# Substitutions in a minibinder against Hymenobacter diadenosine tetraphosphate hydrolase

The binder covered a largely nonpolar surface of diadenosine tetraphosphate hydrolase from Hymenobacter, formed by helices and loops near the N terminus together with helical residues from later in the chain. All structures and effects described here were predicted, and none came from a binding measurement.

Target sequence: MRHGTVAQQTAYYALTTSNLLPLLQAYQPLLVGTVPIDLQQPGSDLDIVCAVYDLGAFEALVQAQFGHYPDFAVRRTERQGYPSIVVGFTLGEWPIELFGQPVPSAQQHGYRHLLIEHRLLTLGGAAFRARVHAQRAAGLKTEPAFATALGLAGDPYAALLALETCSDAELQTRYFPISTTE

Starting binder sequence: MSKKQIKVINYMLFVFLLPFLDPSELDKDDPEYIEARKDLKELVEEAKEKGDYQAADYYQFQYDLLN

Predicted starting complex, target first:
């Protein structure tokens, strides 16, 4: 049985029927971005981070396996000082983005942001989710939306990552105090 | 790849796409939960036997998420 929202269930169906994740098995694929935390908007993509130590081999694989999909594109870039690769294509109704760099996927910024964002949504409940959603609807990207909703200063991506070492109790006390607000 | 790998991927997508699931809501008596844990342990060992330590680390990470 699938317990997610309709959008999450649709993503689950698209991913399970396409063999996308099995074909990426060698690269530690992890689904990240807004869909796992139910913050997607119309036109949001499915974001997958991969551990890619041989960018040439990865590029050859994605070209061979996904090069025939609509809107297929590949580009090399640099993120966090690492050579990185971005792959885009359309799978059914879903825009797909693959992001690879030579870092274990569970240690990549995309996954670390997902984890802290999930913790904050859990602690902040429906009220906090509504605040983040309002910032997203105003046009902010996800991390800036979280940072604004929390009142964080500085670079929103770095400010959110700095919270990952805080305990849930510390986050609760600091950002989501239990109150008898009237 | 294998049927085991596909089943694990589908189960872990279920877990990842339900981020509001209270950890206490995972039914540890569910046959799918039990099978996913068993399959992940086997995939860790199979990957180590092949010398694929990157895959072994990935399956171990997923196994730990279910605990």

The 67-residue binder met this surface mainly through helices 1 and 3. Each mutant was built on, and compared with, the best design up to that point, called the template. Substitutions always refer to binder positions.

## Helix 3 and the middle of helix 1

The first mutant carried A to Q at position 55 in helix 3, where alanine had made no consistent target contact. Predicted affinity rose sharply, and the mutant became the template. The glutamine hydrogen-bonded to the backbone of target Q25. This bond, impossible for an alanine side chain, apparently outweighed the loss of those from binder P19 to target H118 and binder Y59 to target Q25.

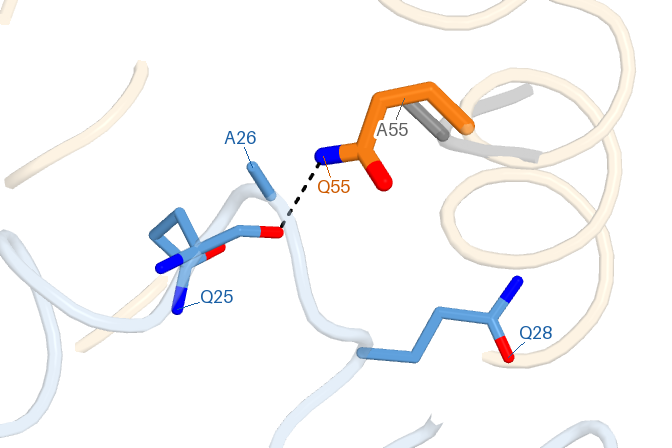
A to Q at position 55, with the old side chain in gray, the new one in orange, and target Q25, A26 and Q28 in blue. The close-ups each come from a single predicted structure, whose polar contacts are dashed; the text follows the consensus of the predictions, so the two can differ.

L to R at position 13 and F to N at position 16, both in helix 1, were combined with Q to A at position 55. The leucine had rested against target Y12, L15 and L21 and the phenylalanine against target L30, while the glutamine had bonded to target Q25. The mutant came out far behind in the prediction and could not be placed reliably. Polar groups on a nonpolar patch probably compounded the loss of the glutamine.

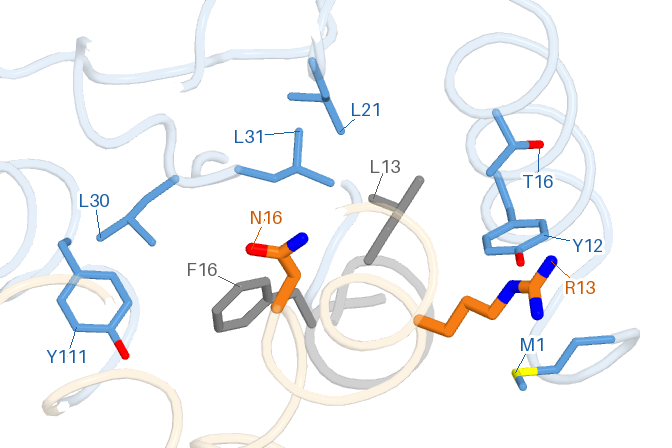
L to R at position 13 and F to N at position 16, overlaid on the template's pose near target Y12, L21 and L30.

Y to L at position 58 replaced a helix 3 tyrosine that lay against target Q28 and P29 and hydrogen-bonded to the latter's backbone. By the model, this mutant was far less likely to bind. No dependable arrangement emerged, perhaps because leucine offered neither the flat ring nor the hydroxyl.

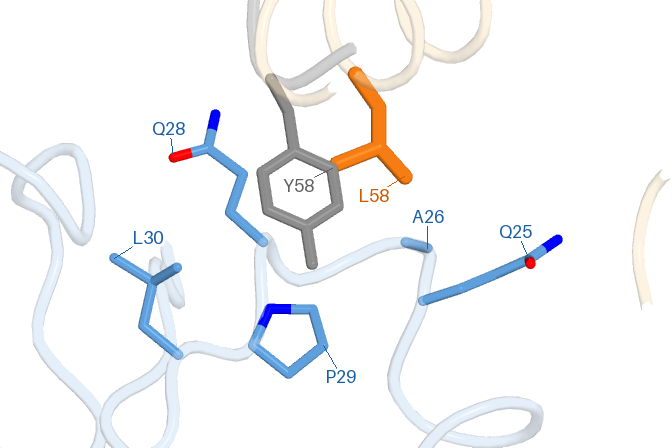
Y to L at position 58, with target Q28, P29 and L30.

Another mutant paired L to W at position 13 with F to L at position 61, in helix 3. The original leucine had contacted target Y12, L15 and L21, and the phenylalanine target L30, A106 and Y111. Predicted affinity fell steeply. The binder shifted, with tryptophan leaving target Y12 and reaching target P29, L30, L31 and I48, while position 61 retained only target Y111. Excess bulk at one site, too little at the other, or both could have been responsible.

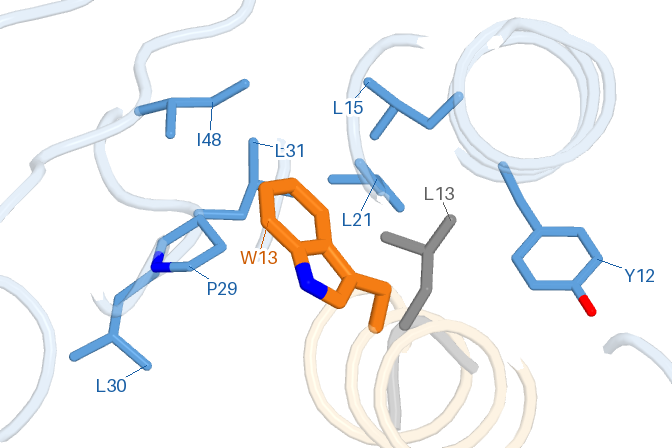
L to W at position 13, among target Y12, L15, L21, L31 and I48.

## The end of helix 1 and the adjoining loop

F to L at position 14 altered a helix 1 residue that had leaned on target M1. The mutant was predicted to bind worse. Leucine met target R2 and Y12 instead, which suggested that the phenyl ring was a better match for the target's N-terminal methionine.

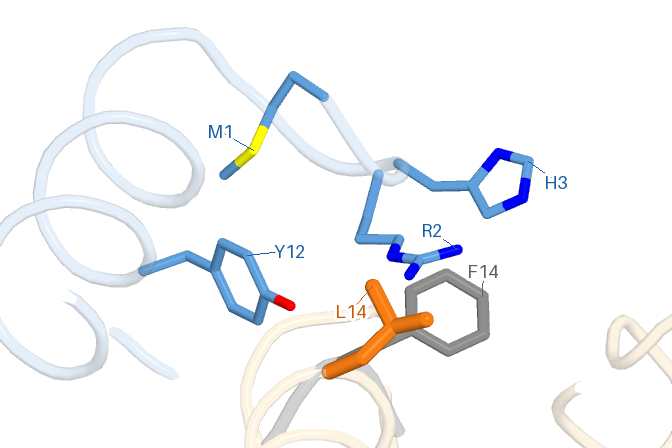
F to L at position 14, beside target M1, R2, H3 and Y12.

F to A at position 16 was tested with L to N at position 18, in the loop after helix 1. The phenylalanine had covered target L30, whereas the leucine had only grazed target G4 and Q8. The pair came out ahead in the prediction and was carried forward. Alanine lightly touched target P36, asparagine settled against target H3, binder L17 gained target Q8 and V35, and binder Q5 hydrogen-bonded to target Q25. The smaller residue may have let the helix seat more closely, or asparagine may have suited its polar surroundings.

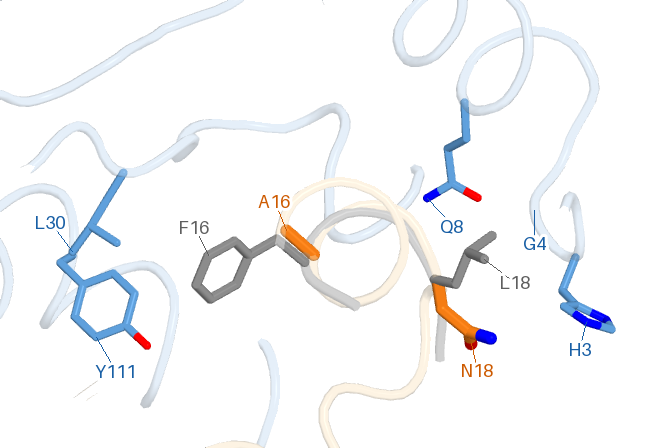
L to N at position 18 and F to A at position 16, with target H3, G4, Q8 and L30.

The next mutant combined A to T at position 16, L to F at position 17 and P to L at position 19. Alanine had brushed target P36, leucine had nestled among target Q8, A11, Y12, L31 and V35, and the proline backbone had hydrogen-bonded to target H118. Predicted affinity fell. Threonine and phenylalanine both contacted target P36, and binder F20 gained target I37, L114 and H118. However, position 17 lost target A11 and position 19 lost its bond, which may have mattered more.

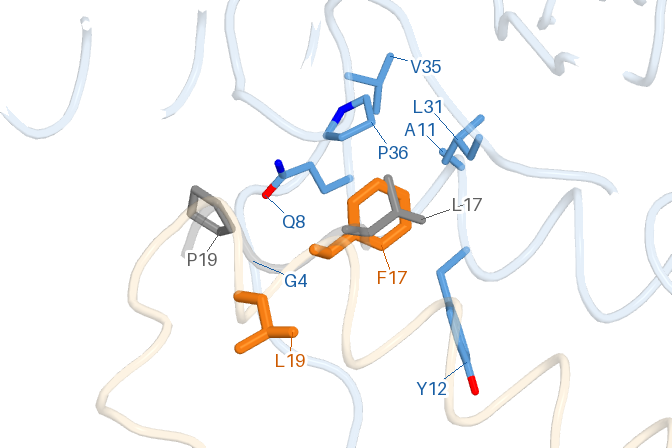
L to F at position 17 and P to L at position 19, near target Q8, A11, Y12, V35 and P36.

## The contact faces of both helices and nearby loops

F to Q at position 61 removed the ring that had sat against target L30, A106 and Y111. The model rated this mutant less likely to bind. Glutamine scarcely reached target A106, and binder Q55 lost contact with target A26. A new hydrogen bond from binder Q54 to target Y53 seemed insufficient to replace the nonpolar packing.

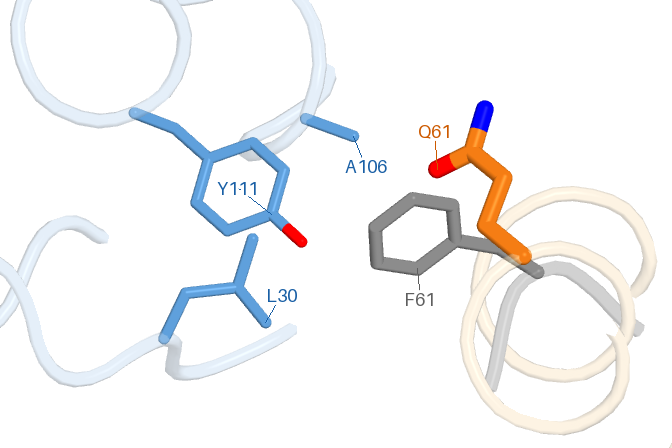
F to Q at position 61, facing target L30, A106 and Y111.

Along helix 1, I to Q at position 6 and I to L at position 9 accompanied L to V at position 17. Both isoleucines had touched target P22, the second also target L21, and the leucine had filled the pocket around target A11. This mutant came out behind in the prediction. Position 9 kept its partners, but glutamine only skimmed target P22 and valine contacted just target Q8 and P36. Reduced hydrophobic burial was a plausible cause, despite a new backbone hydrogen bond between binder N18 and target P36.

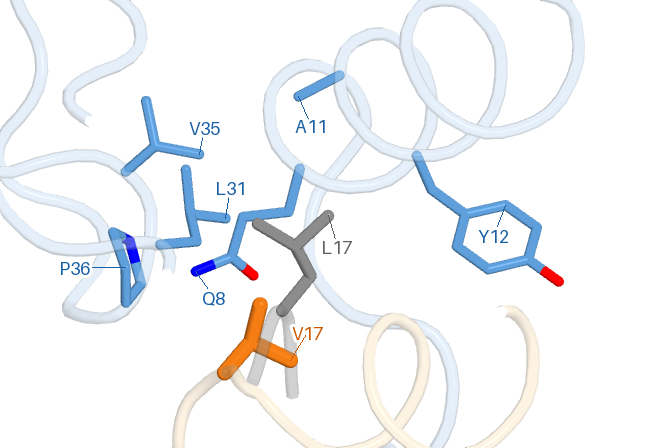
L to V at position 17, with target Q8, A11, Y12, L31, V35 and P36.

N to R at position 10, L to P at position 21 and Q to N at position 54 spanned helix 1, the loop and helix 3. The old residues had touched target T16, H118 and Y53, respectively, and the backbone at position 54 had hydrogen-bonded to target Q28. Predicted affinity rose, and all three substitutions entered the template. Arginine added a hydrogen bond to the backbone of target T16, proline made only slight contact with target H118, and asparagine kept the bond to target Q28 while leaving target Y53. With several contacts lost, the gain had no clear explanation, although proline may have stiffened the loop.

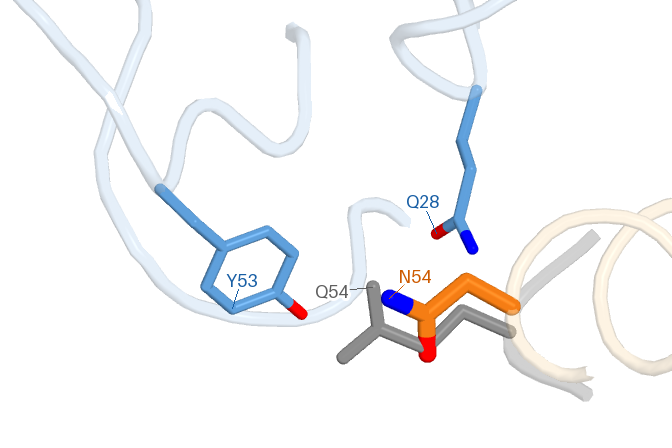
Q to N at position 54, beside target Q28 and Y53.

F to W at position 14 and L to N at position 17 changed the residues that had met target M1 and the pocket around target A11, respectively. The mutant was predicted to bind far worse. Tryptophan moved onto target H3, which binder N18 no longer contacted, and the new asparagine kept only target Y12. A small polar side chain probably suited this mostly nonpolar pocket poorly, though the bulkier ring may also have contributed.

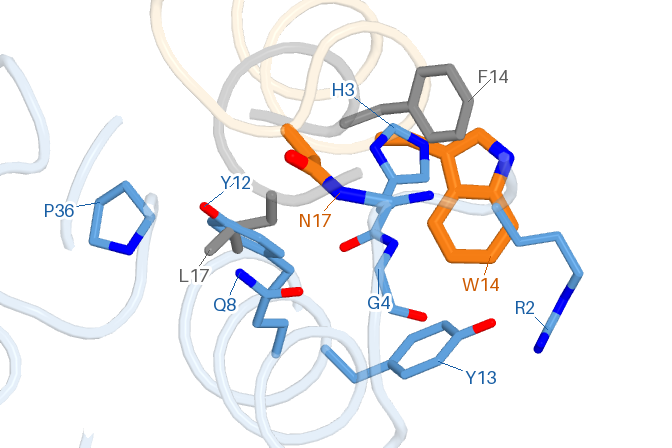
L to N at position 17 and F to W at position 14, near target H3, Q8 and Y12.

Y to F at position 58 deleted the hydroxyl from the tyrosine that lay on target Q28 and P29 and bonded to the latter's backbone. Predicted affinity dropped. The ring kept both partners and added target L30, but the hydrogen bond was gone. Together with the larger penalty for leucine, this implied that both ring and hydroxyl were useful.

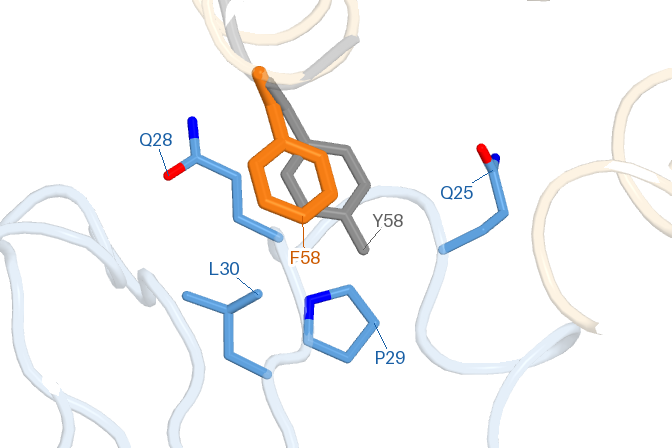
Y to F at position 58, with target Q25, Q28, P29 and L30.

M to L at position 1 was combined with D to M at position 27 and Y to K at position 59. The terminal methionine had rested on target P22 and Q25, the loop aspartate had lacked a stable target partner, and the helix 3 tyrosine had grazed target Q25. The mutant was much less likely to bind, by the model, and its placement was uncertain. The modest original contacts did not readily explain so large an effect.

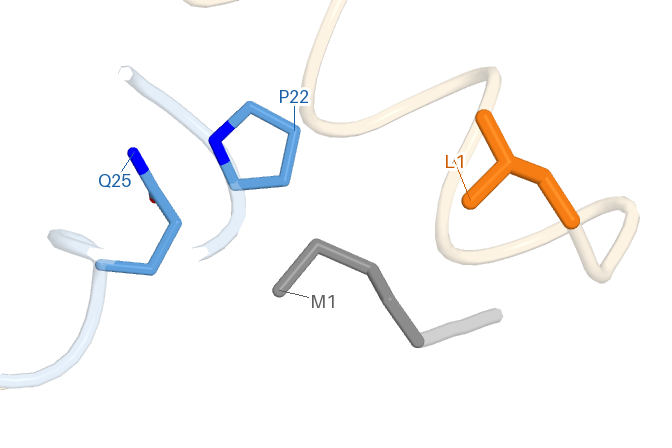
M to L at position 1, overlaid on the template's pose beside target P22 and Q25.

R to H at position 10 replaced the arginine that touched target T16 and bonded to its backbone. Predicted affinity was essentially unchanged, and the template kept arginine. Histidine preserved the contact without the hydrogen bond, suggesting that this bond contributed little.

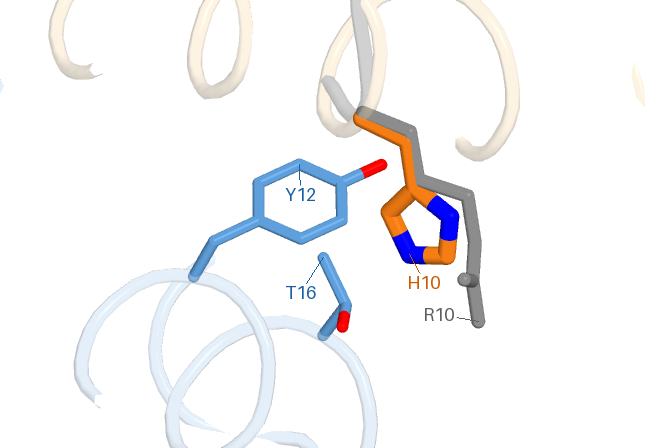
R to H at position 10, near target Y12 and T16.

L to F at position 17 was joined by Y to E at position 58 and F to W at position 61. The leucine had occupied the pocket around target A11, the tyrosine had engaged target Q28 and P29, and the phenylalanine had covered target L30, A106 and Y111. In the prediction, this mutant fell far behind. No reliable complex was obtained, plausibly because two packing sites received larger rings while a third exchanged its ring for a charge.

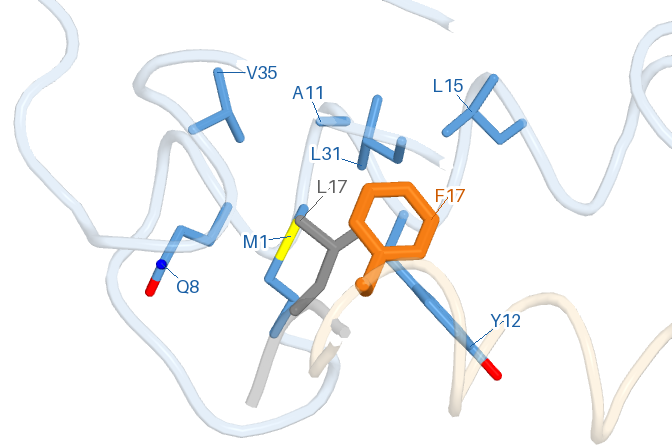
L to F at position 17, among target Q8, A11, Y12, L31 and V35.

## The whole interface

The best design overall was predicted to bind far better than the start, with a confidently modelled interface. It carried N to R at position 10, F to A at position 16, L to N at position 18, L to P at position 21, Q to N at position 54 and A to Q at position 55.

Final binder sequence: MSKKQIKVIRYMLFVALNPFPDPSELDKDDPEYIEARKDLKELVEEAKEKGDYNQADYYQFQYDLLN

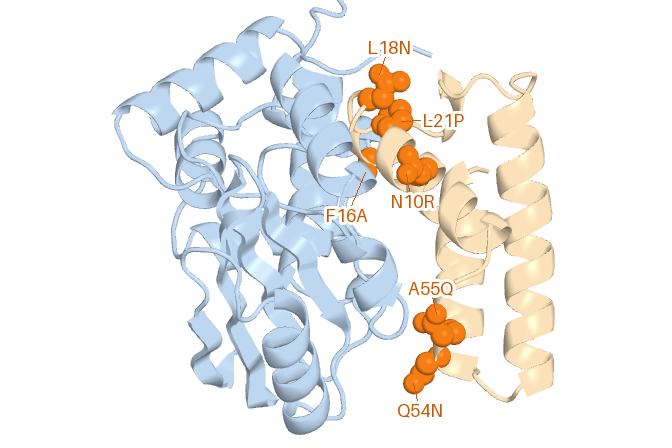
The final complex, with the target in pale blue, the binder in pale orange and side chains that differ from the start as orange spheres.

The clearest preferences came from single substitutions. The predictions favored glutamine at position 55 and tyrosine at position 58, bonded to the backbones of target Q25 and P29, respectively. They also favored phenylalanine at position 61, against target L30, A106 and Y111, and at position 14, against target M1.

Less directly, combined substitutions supported leucine at positions 13 and 17, both beside target Y12. They also supported a small residue at position 16 together with asparagine at position 18, which in the final complex bonded to the backbones of target H3 and G4. Binder I6 and I9 covered target P22, and binder F20, never varied, lay against target P36, L114, L115 and H118. Position 10 accepted arginine or histidine.

Overall, the predictions favored closely fitting nonpolar side chains bordered by hydrogen bonds to the target backbone. They disfavored losing the aromatic rings at positions 14, 58 and 61, as well as mutants that placed polar, charged or differently sized side chains at positions 13 and 17.